The target is a DUF6968 domain-containing protein from Sphingomonadaceae, and the chain shown may be only one domain of it. The binder is a 94-residue minibinder built mostly from helices. Every structure here is a computer model and every ranking a prediction drawn from such models, so nothing has been measured.

Target sequence: MAGTGALPFVERVFEFDGGTLPVRFHTPVLQPGGEFRCYYCIEWPHGAKWKHACGLDGLQALILAMRSVHTLLIAHDLYSAGLLTWCDSADLDLPPAWPPYEPPSSD
Starting binder sequence: SEEMEKLEEEIEELFEKIKEMAKEGATLRELQKFGMEELEKIFKGLDKSQQQMAQAAIALKVKKLDEDDEDADANDIAVSVILFAFYELQVAYQ

The site on the target has three parts. Strands carry charged and polar residues (Glu35, Arg37, Lys49, Lys51, His52) and lead into Ala53, Cys54 and Gly55. Helices offer a mixed face that includes Leu64, Arg67, Ser68, Thr71, Leu72 and Ala75. A loop from Pro96 to Pro100 holds Trp98. The binder meets this surface mainly with its helices 2, 3 and 4. Each mutant below is compared with the current lead, which at first is the starting design.

Q: On binder helix 4, Ser80 touches the target's Ala53 and Cys54 and hydrogen-bonds to the backbone of Cys54, while Gln90 rests on Tyr101. A mutant carries the replacements S80H and Q90W. How does it rank?

A: It ranks far lower than the current lead, which stays as it is. His80 now hydrogen-bonds to the backbone of His52 and to Ser68, and Trp90 moves to Pro99. Both newcomers are much bulkier than the residues they replace, which may be the problem, but the pair cannot be separated.

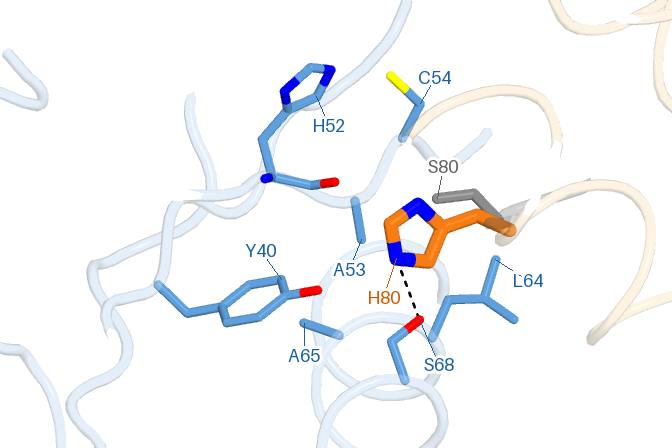
Close-up of S80H, with the old side chain in gray, the new one in orange and target residues, including His52, Cys54, Leu64 and Ser68, in blue. Here and below, any dashes link polar atoms that lie close in one sampled model; the text follows the consensus of the predictions, so the two can differ.

Q: Also on helix 4, Asp76 forms a salt bridge with the target's Lys51 and hydrogen bonds with His52; its neighbor Ile77 makes only slight contact with Arg37, His52 and Cys54. What follows from D76N together with I77K?

A: The calculation favors this mutant, and it becomes the current lead, carrying Asn76 and Lys77 forward. Asn76 hydrogen-bonds to Lys51 and His52 without the charge, and Lys77 forms a salt bridge with Glu35 and rests on Cys54. Some contacts elsewhere are lost, and the contacts do not show which replacement matters more.

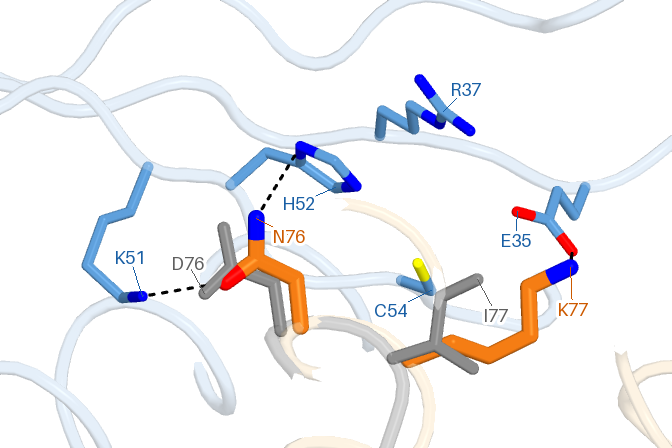
Close-up of D76N and I77K beside the target's Glu35, Arg37, Lys51, His52 and Cys54.

Q: Leu28 on helix 2 covers the target's Cys54, Gly55 and Leu56. Asp66 on helix 3 pairs with Lys51 in a salt bridge, touches Leu72, and hydrogen-bonds to Lys49 through its own backbone. What does the double mutant L28M, D66A do?

A: It ranks level with the current lead, which is kept. Met28 holds the same three neighbors, as expected of another nonpolar side chain. Ala66 still touches Lys51 and Leu72 but loses the salt bridge and the hydrogen bond, with no visible cost in this pairing.

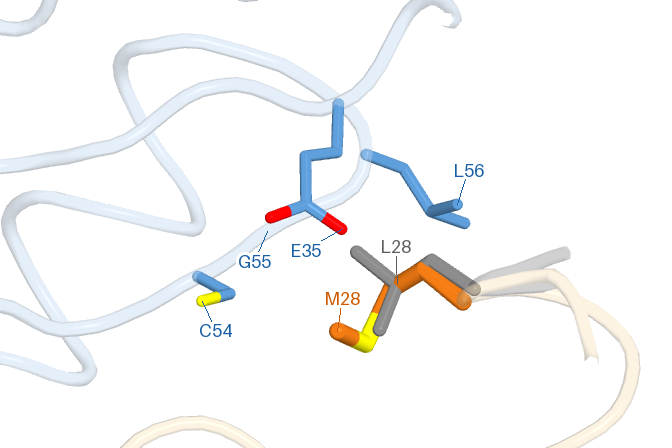
Close-up of L28M beside the target's Glu35, Cys54, Gly55 and Leu56.

Q: Leu28 is replaced again, this time by a charged residue, as L28R. With it comes F86S on helix 4, where Phe86 lies against the target's Trp98. Where does this mutant land?

A: No real change is predicted, and the current lead stands. Arg28 keeps the old contacts and adds hydrogen bonds to the backbone of Cys54 and to Gln60. Ser86 only grazes Ala97 and Trp98, while the binder's Lys77 now sits near Arg37, a charge of the same sign. Gains and losses may offset each other.

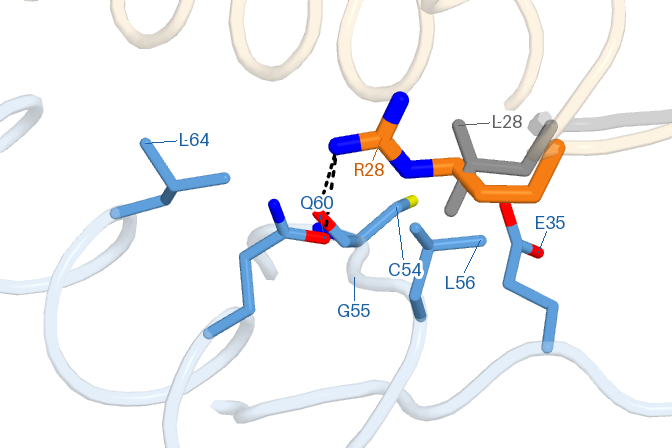
Close-up of L28R beside the target's Glu35, Cys54, Gly55, Leu56, Gln60 and Leu64.

Q: Two phenylalanines of helix 4 are exchanged at once: F84M, where Phe84 touches the target's Leu64, and F86H, where Phe86 touches Trp98. Is the pair better, poorer or neither?

A: Neither; the two designs are about equal in silico, and the current lead remains. Met84 still rests on Leu64, consistent with its nonpolar character. His86 leaves Trp98 and has only a faint contact with Arg67, and the binder's Tyr87 loses Pro99.

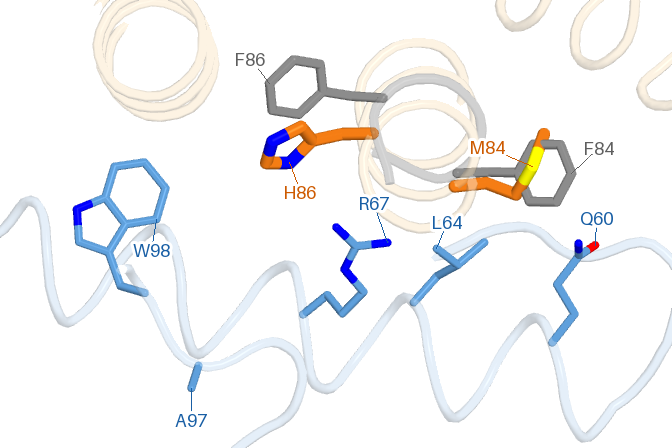
Close-up of F84M and F86H beside the target's Gln60, Leu64, Arg67, Ala97 and Trp98.

Q: Position 28, over the target's Cys54, Gly55 and Leu56, now receives an aromatic residue through L28Y. The same mutant carries S80P, which removes a serine that hydrogen-bonds to the backbone of Cys54. What is the result?

A: The calculation separates it from the current lead by next to nothing, so the lead is unchanged. Tyr28 adds contact with Glu35 and its own hydrogen bond to the Cys54 backbone, which may make up for the one lost with Ser80. Pro80 touches Ala53 and Leu64 instead.

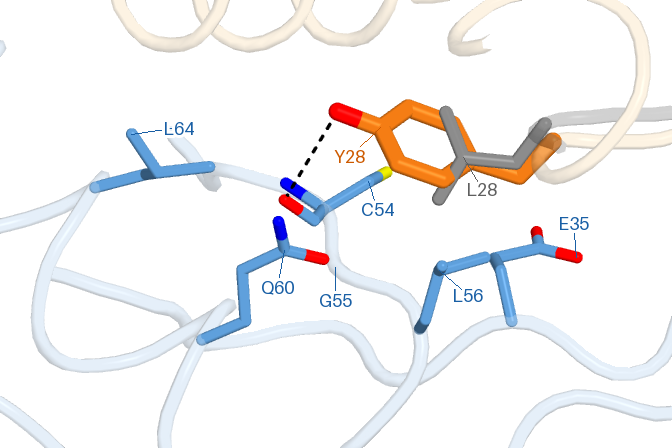
Close-up of L28Y beside the target's Glu35, Cys54, Gly55, Leu56, Gln60 and Leu64.

Q: Phe86, facing the target's Trp98 from helix 4, is changed on its own to a smaller nonpolar residue: F86L. How does this single replacement fare?

A: It is a better predicted binder and becomes the current lead, with Leu86 carried forward. Leu86 touches Ala97 as well as Trp98. Nearby, the binder's Tyr87 gains a backbone-to-backbone hydrogen bond with Ala97, and Gln90 reaches Trp98. A plausible reason is that leucine stays nonpolar while its smaller size suits this spot.

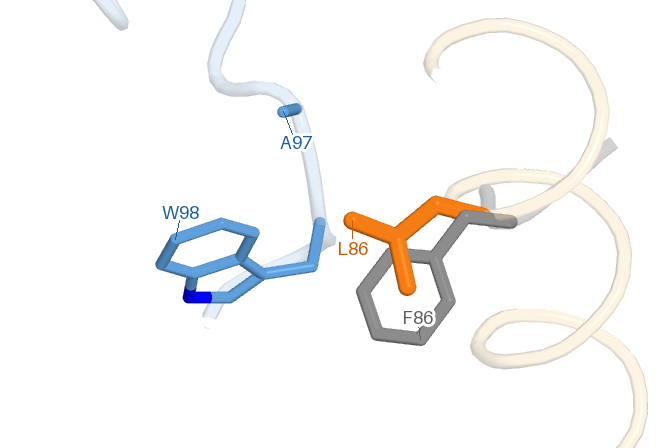
Close-up of F86L beside the target's Ala97 and Trp98.

Q: Ala74, on helix 4, has no lasting contact with the target. What happens with A74L?

A: Nothing of note: the mutant matches the current lead, which stays. Leu74 finds no lasting contact either, so a larger nonpolar side chain here has nothing on the target to act on.

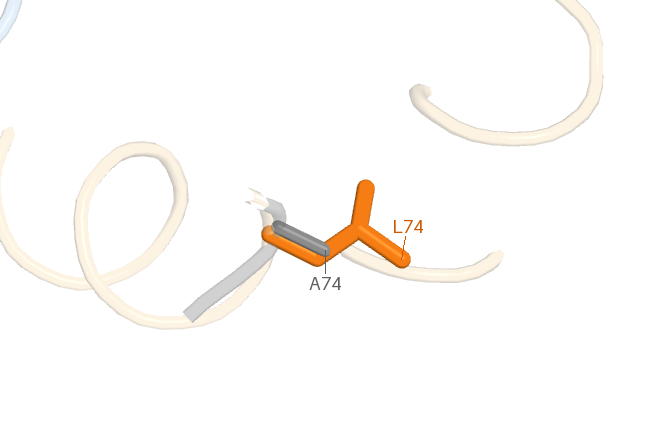
Close-up of A74L, where no target residue is close enough to be drawn.

Q: Gln55 on helix 3 lies against the target's Trp98. Does the nonpolar, shorter side chain of Q55V change the ranking?

A: Hardly at all, and the current lead is retained. Val55 still meets Trp98, and the binder's Phe43 joins it there. Tyr87, however, lets go of Ala97 and Trp98. The added and lost contacts around the tryptophan may roughly balance.

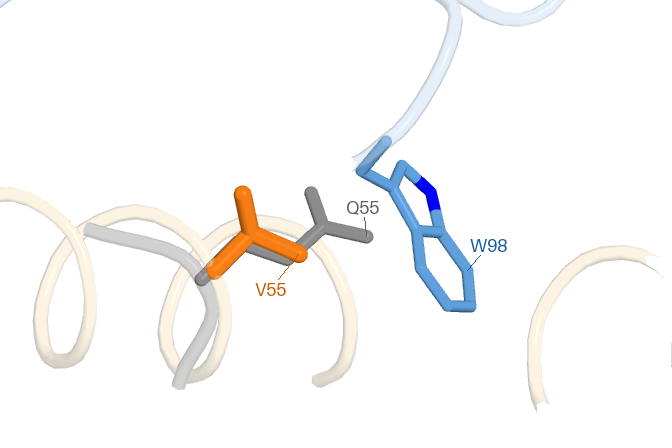
Close-up of Q55V beside the target's Trp98.

Q: Ala59 on helix 3 makes only light contact with the target's Thr71 and Ala75, while Gln90 on helix 4 rests on Trp98 and Pro99. The next mutant combines A59I with Q90M. How does it compare?

A: It outperforms the current lead in silico and takes its place, with Ile59 and Met90 carried forward. Ile59 now has firm contact with Thr71, Ala75 and Trp98, and Met90 keeps both of its neighbors. More nonpolar surface near Trp98 is a likely reason, though the two replacements are not tested apart.

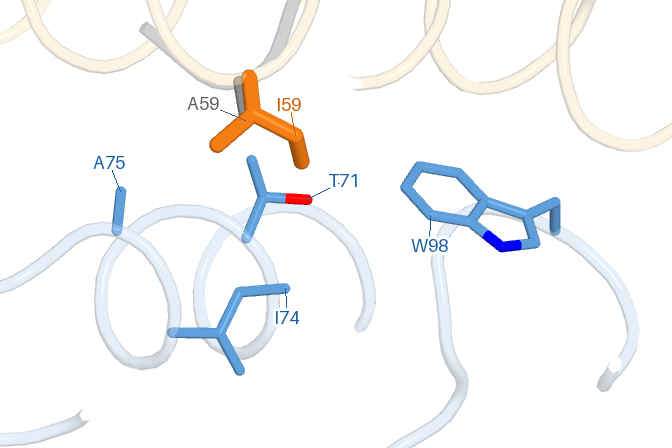
Close-up of A59I beside the target's Thr71, Ile74, Ala75 and Trp98.

Q: Arg29 on helix 2 lies at the edge of the interface, with a slight touch on the target's Leu56. What does R29K, which keeps the positive charge, do?

A: The two rank about equal, and the current lead holds. Lys29 has the same slight touch on Leu56, as a like-for-like charge would suggest. The backbone hydrogen bond between the binder's Tyr87 and Ala97 disappears from the model, with no evident penalty.

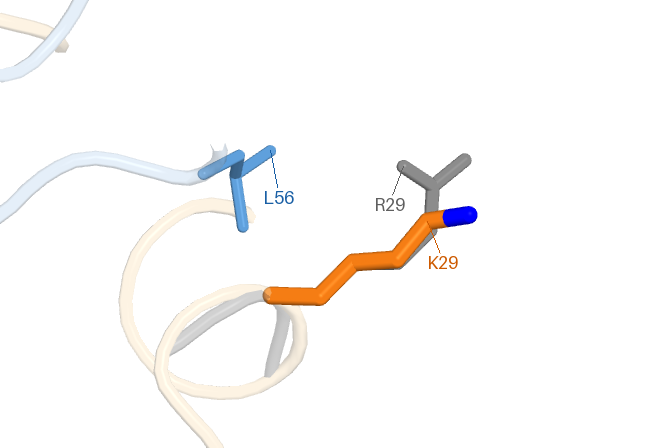
Close-up of R29K beside the target's Leu56.

Q: Glu2, on helix 1, has no lasting contact with the target; Gln55, on helix 3, touches Trp98. What does the mutant E2K, Q55P do?

A: It is a poorer predicted binder, so the current lead is kept. Lys2 remains without contact and Pro55 still touches Trp98, but the neighbors shift: the binder's Val62 loses Thr71 and Leu72, and Ile59 loses Ala75. That lost nonpolar contact may explain the drop, though the two replacements cannot be told apart.

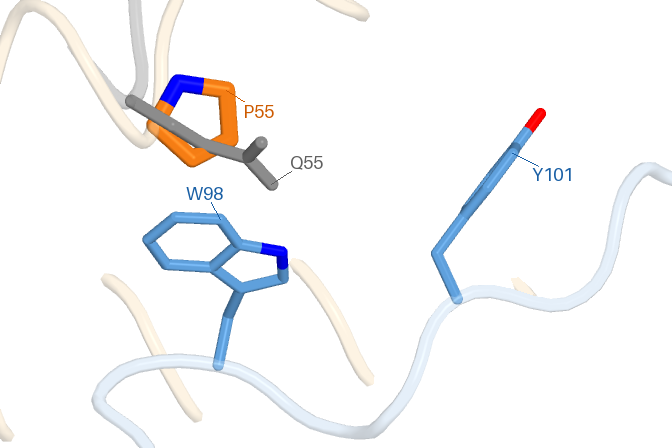
Close-up of Q55P beside the target's Trp98 and Tyr101.

Q: Lys63 on helix 3 rests on the target's Ala75 and hydrogen-bonds to its backbone. What if K63A trims it away?

A: The ranking barely moves, and the current lead stays. Ala63 only brushes Leu72 and Ala75, and the binder's Val62 and Asp66 both lose contact with Leu72. In exchange, the binder's Glu67 forms a salt bridge with Lys49, an attraction of opposite charges that may offset the losses.

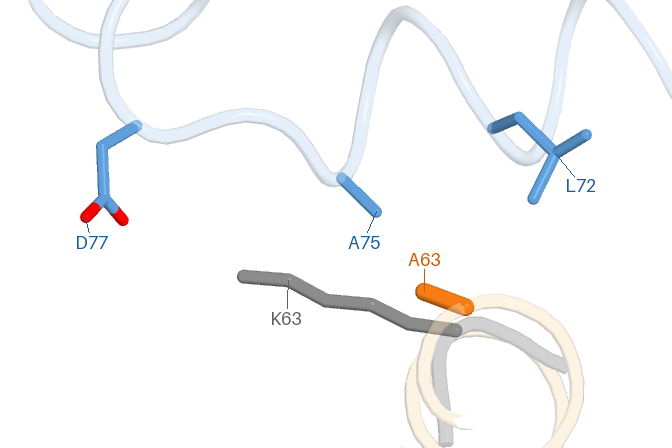
Close-up of K63A beside the target's Leu72, Ala75 and Asp77.

Q: Lys77, on helix 4, holds a salt bridge with the target's Glu35 and touches Cys54. With K77V the charge goes. Does the ranking follow?

A: It does not; the mutant and the current lead come out about even, and the lead is unchanged. Val77 keeps Cys54 but has no partner in Glu35. The nonpolar contact that remains may be enough here, so this salt bridge does not look decisive.

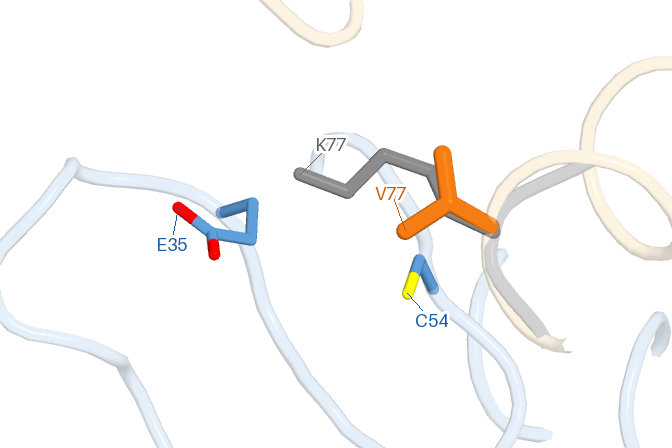
Close-up of K77V beside the target's Glu35 and Cys54.

Q: Asp69, in a loop, forms a salt bridge with the target's Lys49. Tyr87, on helix 4, touches Arg67, Ala97, Trp98 and Pro99. How does the mutant D69N, Y87Q perform?

A: It underperforms the current lead in silico, and the lead stays. Asn69 keeps only a hydrogen bond to Lys49, and Gln87 retains Arg67 alone. Losing the aromatic ring beside Trp98 is a plausible cause, but the weakened charge pairing came with it, so the blame cannot be assigned.

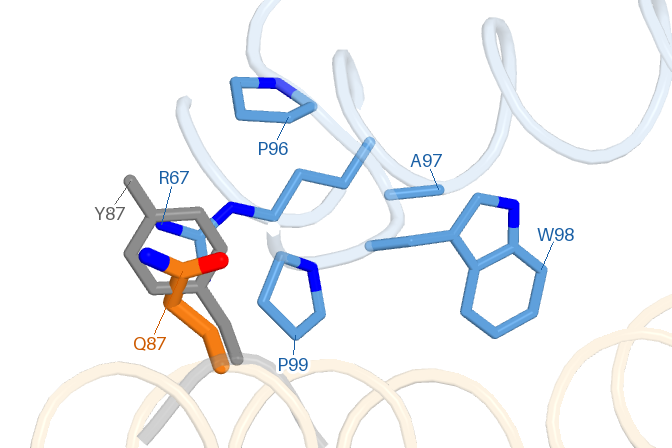
Close-up of Y87Q beside the target's Arg67, Pro96, Ala97, Trp98 and Pro99.

Q: Leu28 is replaced once more, now alone, by L28H. It still covers the target's Cys54, Gly55 and Leu56. What does histidine do there?

A: The calculation disfavors it, and the current lead remains. His28 touches the same three residues, while the binder's Leu86 loses Trp98 and Lys77 comes close to the like charge of Arg37. The contacts do not clearly explain the result, since polar arginine is tolerated at 28 in a paired mutant.

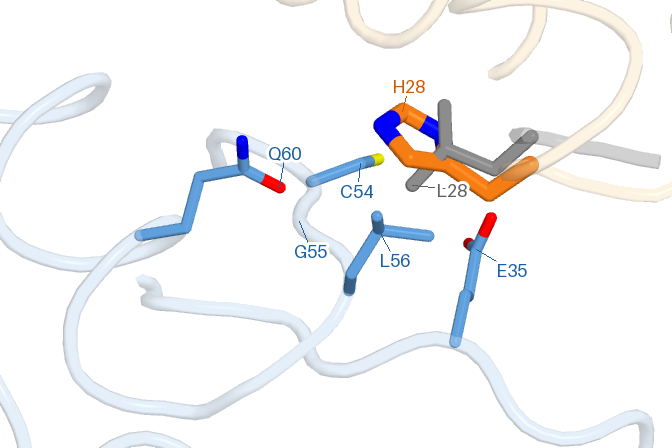
Close-up of L28H beside the target's Glu35, Cys54, Gly55, Leu56 and Gln60.

Q: Gln52 on helix 3 has no lasting contact with the target. Gln94, near the end of the chain, touches Pro99 and hydrogen-bonds to the backbone of Pro100. What does Q52E with Q94L bring?

A: No meaningful difference is predicted, so the current lead is kept. Glu52 still touches nothing, and Leu94 stays on Pro99 but gives up the hydrogen bond. Its nonpolar contact may suffice at this edge.

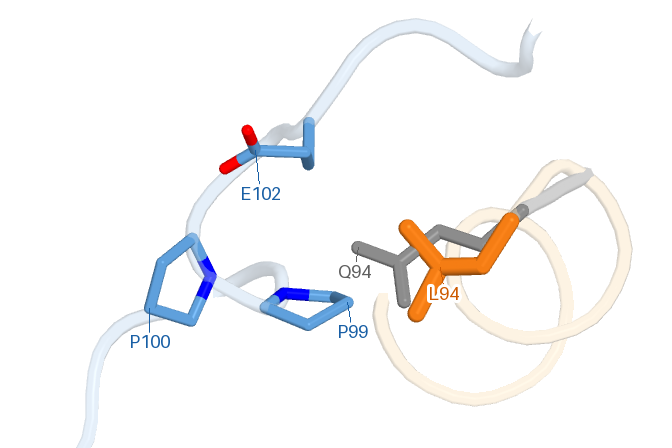
Close-up of Q94L beside the target's Pro99, Pro100 and Glu102.

The overall best is therefore the lead set by A59I and Q90M. It differs from the start by A59I, D76N, I77K, F86L and Q90M, and it ranks far higher in the calculation.

Final binder sequence: SEEMEKLEEEIEELFEKIKEMAKEGATLRELQKFGMEELEKIFKGLDKSQQQMAQAAIILKVKKLDEDDEDADANNKAVSVILFALYELMVAYQ

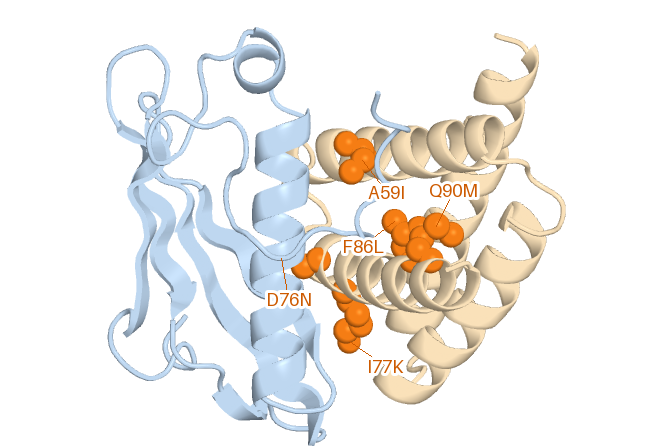
The whole final complex, with the target in pale blue, the binder in pale orange and the side chains that differ from the start as orange spheres.

What does this target want from a binder? The predictions favor, first, a nonpolar surface around the target's Trp98, Ala97 and Pro99. Leucine at 86 is the clearest case, because it was tested alone. Isoleucine at 59 and methionine at 90 help as a pair, and keeping tyrosine at 87 looks prudent.

Second, the target's strands call for polar and charged partners. Asparagine at 76 suits Lys51 and His52, and it arrives together with lysine at 77, where valine later does equally well. Asp69 and Asp73 face Lys49 and Arg37; Asp73 is never varied, and Asp69 only alongside Tyr87. Single polar links can be expendable: Lys63 can become alanine, and so can Asp66 when paired with L28M.

Third, position 28 covers Cys54, Gly55 and Leu56. Leucine serves well, and methionine, arginine and tyrosine are tolerated in paired mutants.

The predictions advise against histidine at 28, and against three pairs whose culprits remain unresolved: histidine at 80 with tryptophan at 90, proline at 55 with lysine at 2, and asparagine at 69 with glutamine at 87. Changes at positions that do not reach the target, such as 74, offer little.